# Designing a minibinder for 3-methyl-2-oxobutanoate dehydrogenase

The target is bacterial 3-methyl-2-oxobutanoate dehydrogenase (2-methylpropanoyl-transferring).

Target sequence: MRVVESINRALHDLMQADLRLVVMGEDVLDPYGGAFKVTKGLSTAYQDRVWTTPISEGGIVGMAAGMALKGRPVIVELMFGDFIALAADQIINHAAKFRWMYNDQVEVPIIIRAPMGGRRGYGPTHSQSLEKHFCGVPGLTVFATHEYADPGALLHRALASRSPHLIIENKVMYSRPVLGTAALPHPADSDIVILTYGGCVEHAVAAANKLAEEEEIATTVVAVEQLSPFPGEEVLSQVGQCSRVLVVEEGSPGWGFASECARALIGRVKHFSALAGPNHPIPSSREWEDDLLPGVNAIQAACIDLFKKG

Starting binder: MGGYSRRTQMRYLFIFLAVLYLEYGVDNPEVRKEVLKQAREVAEKYNTEEARAFLKMFERKIQ

In silico complex, binder last:
Amino acid sequence: MRVVESINRALHDLMQADLRLVVMGEDVLDPYGGAFKVTKGLSTAYQDRVWTTPISEGGIVGMAAGMALKGRPVIVELMFGDFIALAADQIINHAAKFRWMYNDQVEVPIIIRAPMGGRRGYGPTHSQSLEKHFCGVPGLTVFATHEYADPGALLHRALASRSPHLIIENKVMYSRPVLGTAALPHPADSDIVILTYGGCVEHAVAAANKLAEEEEIATTVVAVEQLSPFPGEEVLSQVGQCSRVLVVEEGSPGWGFASECARALIGRVKHFSALAGPNHPIPSSREWEDDLLPGVNAIQAACIDLFKKG
Amino acid sequence: MGGYSRRTQMRYLFIFLAVLYLEYGVDNPEVRKEVLKQAREVAEKYNTEEARAFLKMFERKIQ
Repeated sequence: MRVVESINRALHDLMQADLRLVVMGEDVLDPYGGAFKVTKGLSTAYQDRVWTTPISEGGIVGMAAGMALKGRPVIVELMFGDFIALAADQIINHAAKFRWMYNDQVEVPIIIRAPMGGRRGYGPTHSQSLEKHFCGVPGLTVFATHEYADPGALLHRALASRSPHLIIENKVMYSRPVLGTAALPHPADSDIVILTYGGCVEHAVAAANKLAEEEEIATTVVAVEQLSPFPGEEVLSQVGQCSRVLVVEEGSPGWGFASECARALIGRVKHFSALAGPNHPIPSSREWEDDLLPGVNAIQAACIDLFKKG
Repeated sequence: MGGYSRRTQMRYLFIFLAVLYLEYGVDNPEVRKEVLKQAREVAEKYNTEEARAFLKMFERKIQ
């Protein structure tokens, strides 16, 4: 089962289980089924509760937040997560604050699915990783899918919470098989722990395997699904007694997951390093994107450097 | 909801109509007809690109 099929099955199961659930987006109807086919078959099965609209991202999220304030669960697909900024007011100032503003008397079951990330050749305005700008927003949970867990199960968990969620879905991941957590490198005594999420997980796994085979460096890959609130207990537990940590993220450097990891690990590790995307826009070339975004070779090299520090 | 912009007020009206459709209109042609009529009135009142897009959404749903 591929990542796209896992999410699609979860959408079908959720729509069947909850007769109030609405799915909406810009181009989510059959036969098109969304830009990445995630909503395929959904409007055929649930015609009245799957809505397509030419409304901008702010309007779609605003409508969904208002419906969710009334207790009706809504899953929103943004066609390109790069344009989530158009919805920032509705996310930060409305959806995320409603429960507190109503003295916990409401639930706000809005889930925003946002396809993000590079390596598709889509150019500087369609290749971004913007999740960091929504981390640390009180009342909002930020998830990121990856293929070493079940993306469909993550969607079930988000809806069951009945609270606002942003779910980041890496675009190149949709066509990949769901591999499960047993496929993540986790040797008993690790020389290095890699903390990562989303589209970087596969590259970290490949690098960890090369490190074991070529350098005899034992590397654990920790792939988180929750970015915000920061999963401090999980991160500390998974790092354990290891003294060397590398954080890998696709977004631009600074103010992101690596910064939160560094803060959580103060006094716990001897050597800390981080890899991120470039401090400039992402170009329209897959080959250039592969050179600029953290990949297997960069991660392997960073781990070798960390290992040499003792 | 006091002090909301004209855009926010327009969105609230369309949210109300969507909820009426979902709660009462799926199985009731007279409710569907009234929802569509009101959606046209709201789009005419606010007369913006976004209001017209909301109306198209209802027109596709209710036909």

All structures and outcomes here are computed predictions, and none has been measured.

## Round 1: R7Y

Let's talk about R7Y. It leaves predicted binding about the same. R7, in the binder's first helix, has no stable contact to lose, and the tyrosine variant cannot be placed reliably. The starting design remains the baseline, the best design so far.

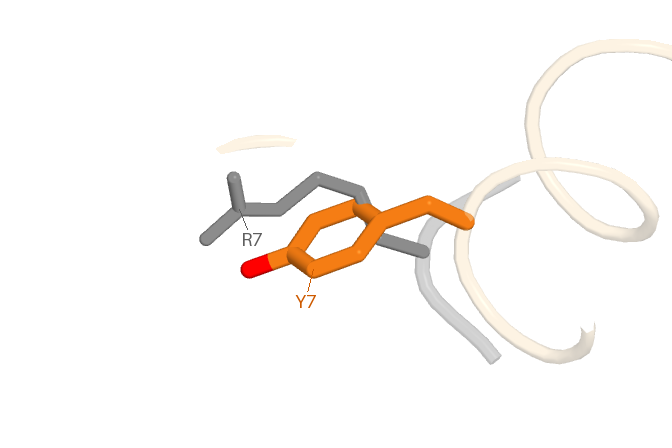
R7Y, with the old side chain gray and the new one orange; target residues, blue in other close-ups, are too distant to appear. Here and below, any dashes link polar atoms that lie close in one sampled model; the discussion ignores those that don't recur across predictions.

## Round 2: M57R

Against the baseline, M57R lowers predicted affinity. M57, in the binder's third helix, rests against target W51, T53 and M63. The arginine variant has no dependable pose, but a charge probably suits this largely nonpolar patch poorly. Methionine stays.

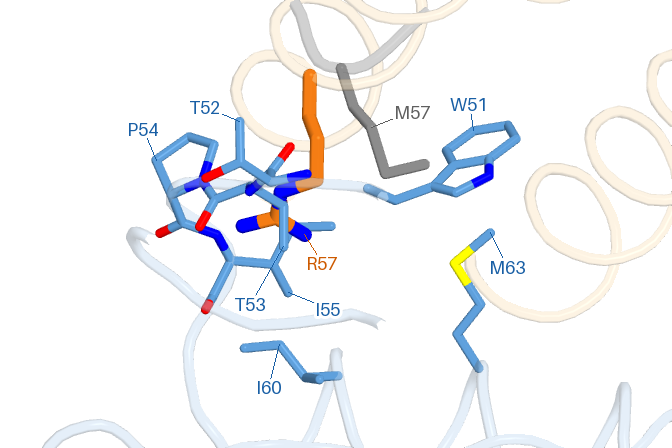
M57R laid onto the earlier design's pose, near target W51, T53 and M63.

## Round 3: I15H

When I15H enters the baseline, modelled binding is essentially unchanged. Histidine keeps this first-helix position against target M63 and G66 and adds M67. Elsewhere, binder Y4 meets target H94, while binder T8 and R11 gain hydrogen bonds to target Q90 and the G58 backbone, respectively. The extra contacts bring no clear benefit, so the swap is dropped.

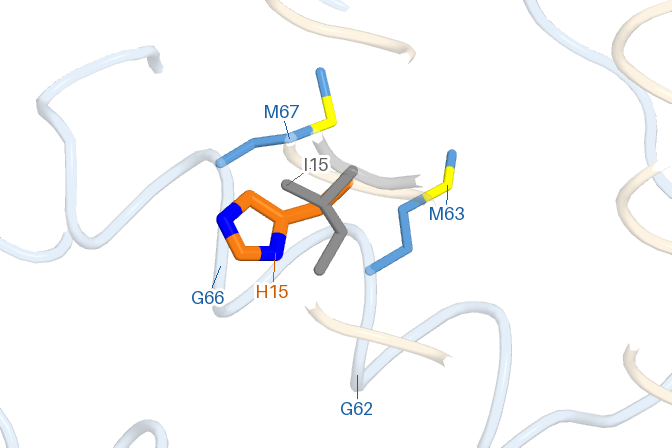
I15H beside target G62, M63, G66 and M67.

## Round 4: R11E

Consider R11E. It is predicted to hurt binding. R11, in the binder's first helix, only grazes target G58, G59 and Q90, and the glutamate's placement is uncertain. These contacts don't explain the loss. Arginine stays.

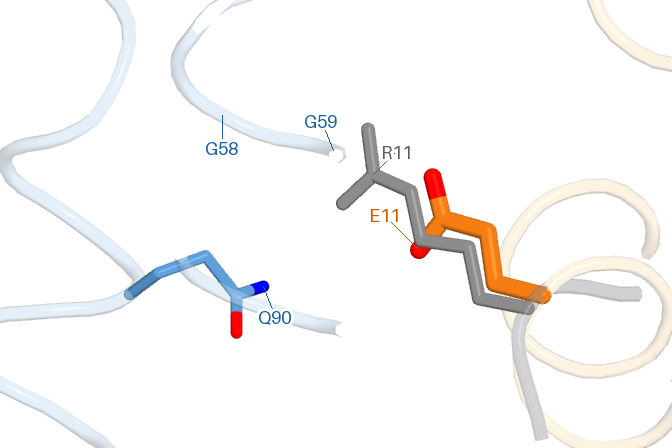
R11E near target G58, G59 and Q90.

## Round 5: V19L

Relative to the baseline, V19L raises predicted affinity. Valine makes no lasting contact from the first helix, whereas leucine reaches target M67 and K70. Its extra carbon likely bridges a gap to the methionine and the lysine's hydrocarbon stem. V19L joins the baseline.

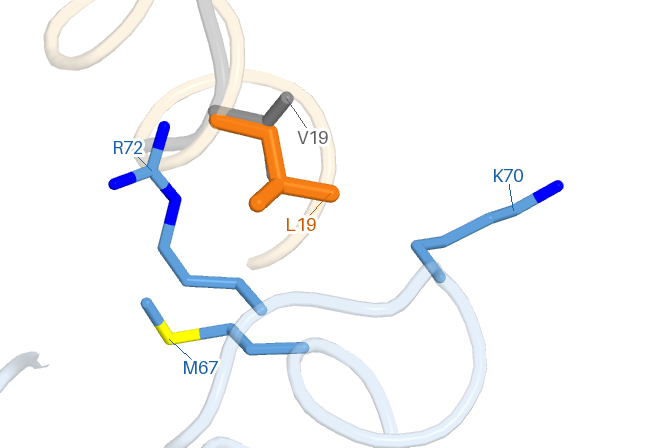
V19L with target M67, K70 and R72.

## Round 6: L22V

When L22V is introduced, computed binding is greatly weakened. L22, in the binder's first helix, nestles against target V22, W51 and R72. No reliable pose emerges for valine, which may be too short to reach them and is also less comfortable in a helix. Leucine stays.

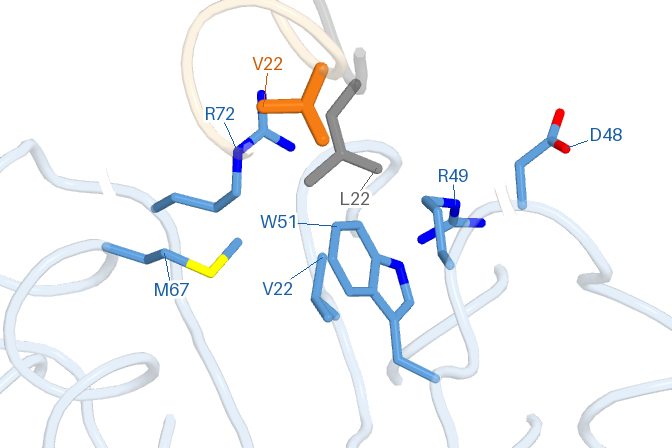
L22V among target V22, W51 and R72.

## Round 7: E50A

Let's look at E50A. It makes little difference to predicted binding. This third-helix glutamate only brushes target G59, so there seems little to lose. Alanine has no stable contact, although binder R11 now meets target G62. The baseline keeps E50.

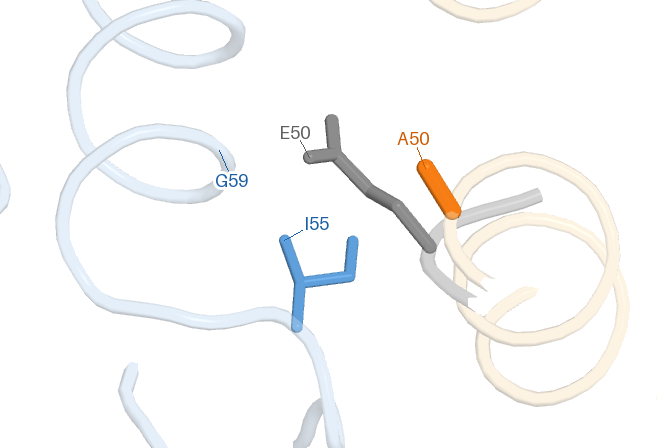
E50A near target I55 and G59.

## Round 8: Y21F

Compared with the baseline, Y21F sharply lowers predicted affinity. Y21, in the binder's first helix, leans on target W51 and hydrogen-bonds to target D48. Phenylalanine lacks only the hydroxyl, which suggests that this bond matters greatly, though the variant's pose is uncertain. Tyrosine stays.

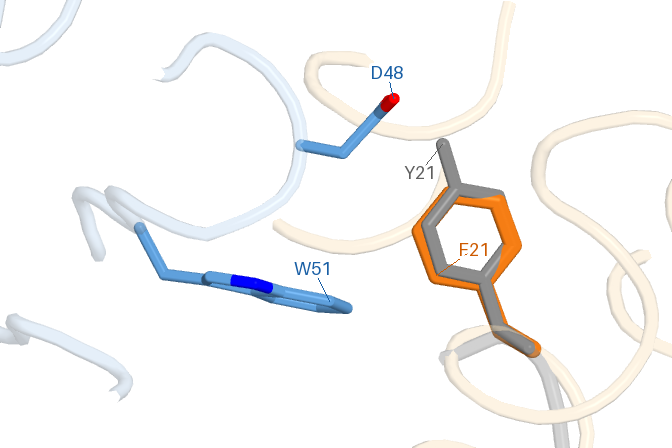
Y21F laid onto the earlier design's pose, with target D48 and W51.

## Round 9: K61Q

When K61Q goes into the baseline, modelled binding improves. From the third helix, lysine lies against target W51 and hydrogen-bonds to the target backbone at Q47 and V50. Glutamine keeps the W51 contact and bonds to the backbone at Q47 and D48. A neutral amide may do this job with a smaller cost for shedding water.

Binder A18, M57 and F58 also pick up target W51, I55 and M63, respectively, while binder A53 loses target P54. K61Q is carried forward with V19L.

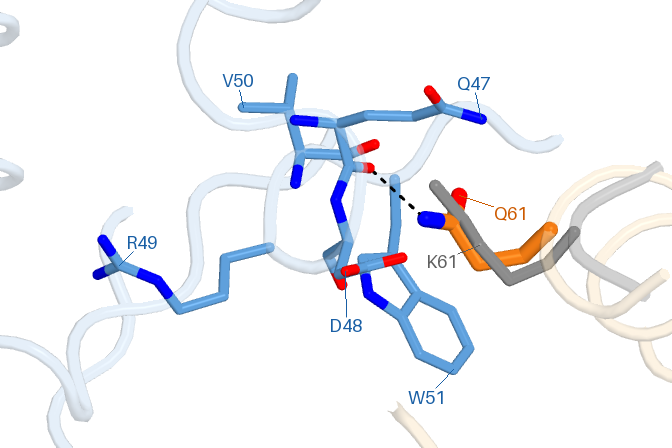
K61Q beside target Q47, D48, V50 and W51.

## Round 10: R11L

Let's talk about R11L. Predicted binding hardly changes. Like arginine, leucine only skims target G59 and Q90, while binder F54 gains contact with target G59. Together with R11E, this suggests that the positive charge is dispensable but a negative one is unwelcome. The baseline keeps R11.

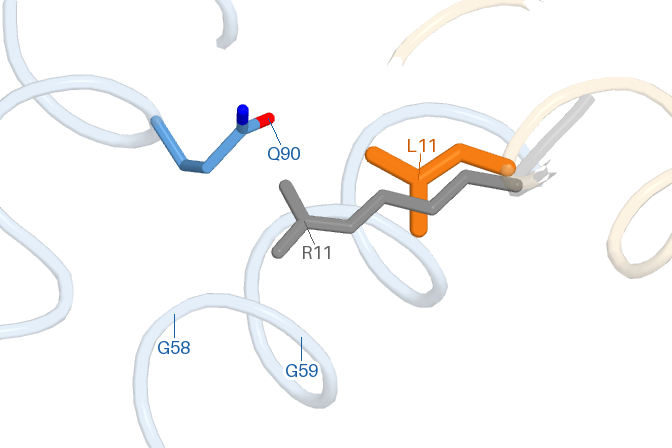
R11L near target G58, G59 and Q90.

## Round 11: I15G

Against the baseline, I15G greatly raises predicted affinity. Isoleucine presses on target M63, G66 and M67, whereas glycine scarcely reaches the methionines. Binder Y4 and T8 now meet target H94, and T8 hydrogen-bonds to target Q90. In exchange, binder L22 loses target V22 and W51, and binder A53 loses target I55.

Removing the side chain may let the first helix settle closer to the target's glycine-rich helix. Histidine brings similar Y4 and T8 contacts without a clear gain, so those alone are unlikely to be the explanation. I15G joins the baseline.

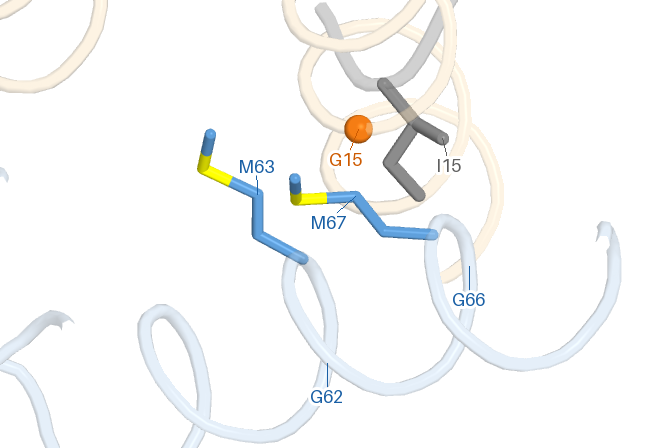
I15G facing target G62, M63, G66 and M67.

## Round 12: M57W

When M57W is introduced, computed binding weakens. Tryptophan keeps methionine's contacts with target W51, T53, P54 and M63, and trades packing against target T52 for a hydrogen bond to its backbone. Binder L22 and F54 gain contacts too. However, binder Y21 loses target D48 and W51, and binder F14 loses target M63. The bulky ring plausibly disturbs the first helix's fit. Methionine stays.

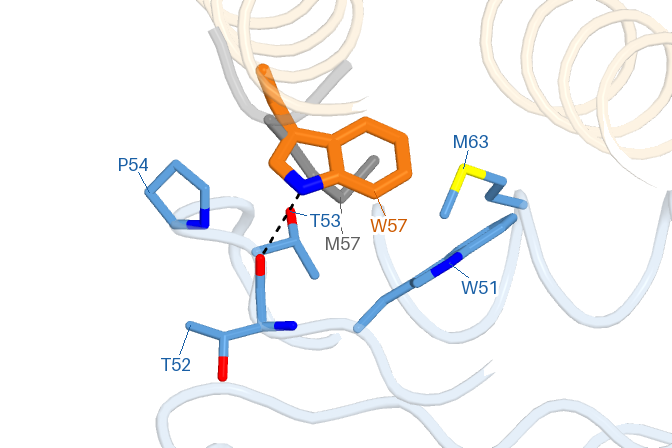
M57W with target W51, T52, T53, P54 and M63.

## Round 13: F16M

Consider F16M. It has little effect on predicted binding. Both side chains reach from the first helix to target G66 and K70, so the aromatic ring appears optional. Binder Q61 loses its bond to the target's V50 backbone without evident cost. The baseline is unchanged.

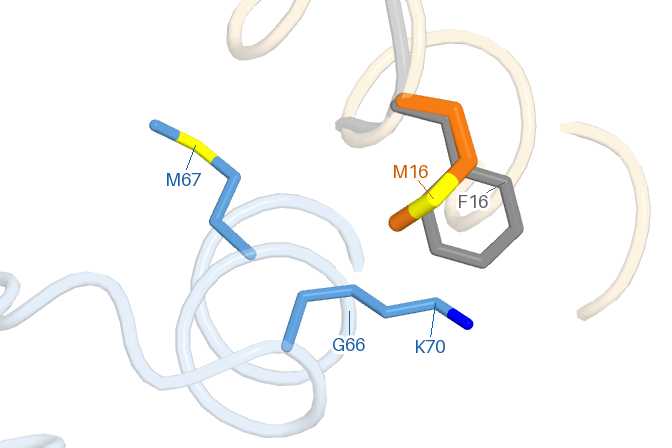
F16M beside target G66, M67 and K70.

## Round 14: E23M

Relative to the baseline, E23M lowers predicted affinity. E23, in the binder's first helix, forms salt bridges with target R20 and R72. Neutral methionine only grazes R72, and the lost charge pairing is the likely cause. Binder F14 and I62 also lose target M63 and W51, respectively. Glutamate stays.

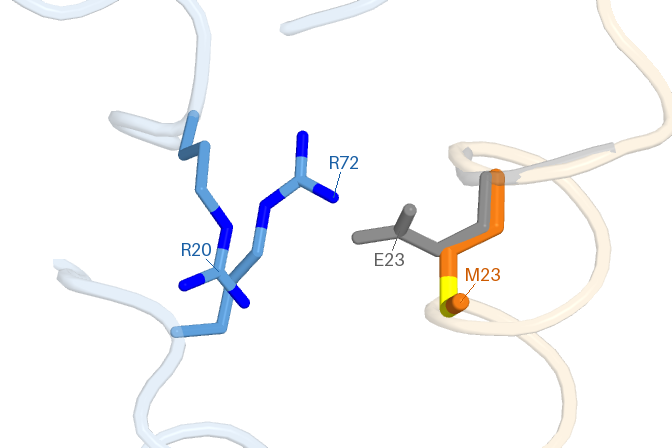
E23M with target R20 and R72.

## Round 15: F16Y

When F16Y enters the baseline, modelled binding is essentially unchanged. Tyrosine does not hold phenylalanine's contacts with target G66 and K70, which suggests that they contribute little. The swap is dropped.

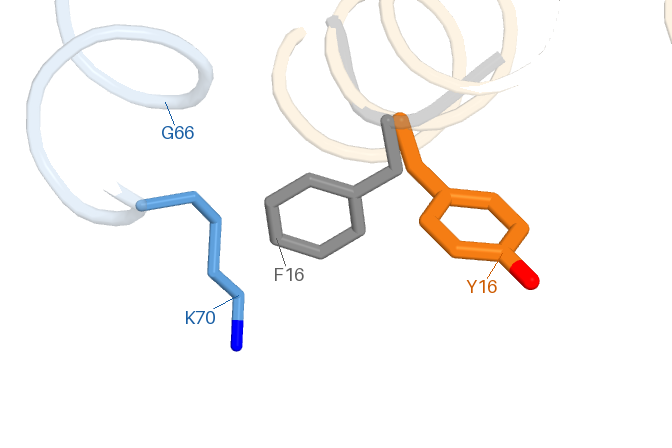
F16Y near target G66 and K70.

## Round 16: A18L

Let's look at A18L. Predicted binding stays about level. Both alanine and leucine touch target W51 and M67 from the first helix. Binder F58 loses target W51 and M63, and binder Q61 loses its bond to the target's Q47 backbone, perhaps offsetting any benefit from the added bulk. Alanine stays.

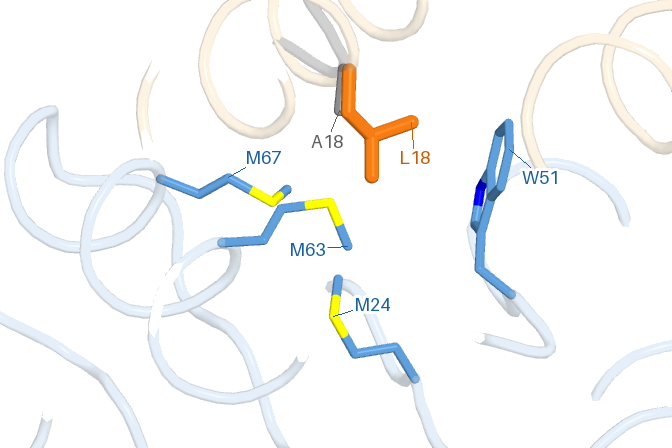
A18L among target M24, W51, M63 and M67.

## The final design: I15G/V19L/K61Q

The best design overall carries I15G/V19L/K61Q. It is predicted to bind far better than the start, with a confidently modelled interface.

Final binder: MGGYSRRTQMRYLFGFLALLYLEYGVDNPEVRKEVLKQAREVAEKYNTEEARAFLKMFERQIQ

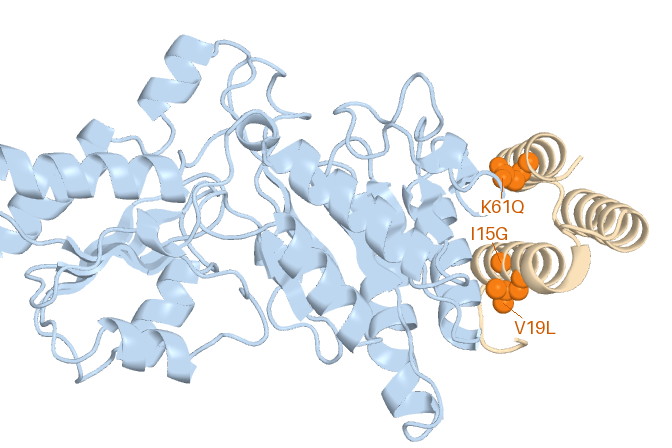
The whole final complex, with the target pale blue, the binder pale orange and I15G/V19L/K61Q as orange spheres.

## What this target wants from a binder

The predictions favor two helices covering the nonpolar surface around target W51, M63 and M67, with polar contacts at the edges.

On the binder's first helix, they favor glycine at 15, facing the target's helix, and leucine at 19 and 22, where valine seems too short. Tyrosine at 21 supplies a hydroxyl for target D48, and glutamate at 23 pairs with target R20 and R72. On the third helix, they favor flexible, nonpolar methionine at 57 and glutamine at 61 for bonding to the target's backbone. Binder Y4, T8, Y12, F54 and F58 also line the modelled interface, but no swap tests them.

The swaps tried at binder positions 7, 16, 18 and 50 make little difference. The predictions argue against glutamate at 11, arginine or tryptophan at 57, and a bulky side chain at 15. They also disfavor removing the charge at 23 and, most strongly, shortening the leucine at 22 or removing the hydroxyl at 21.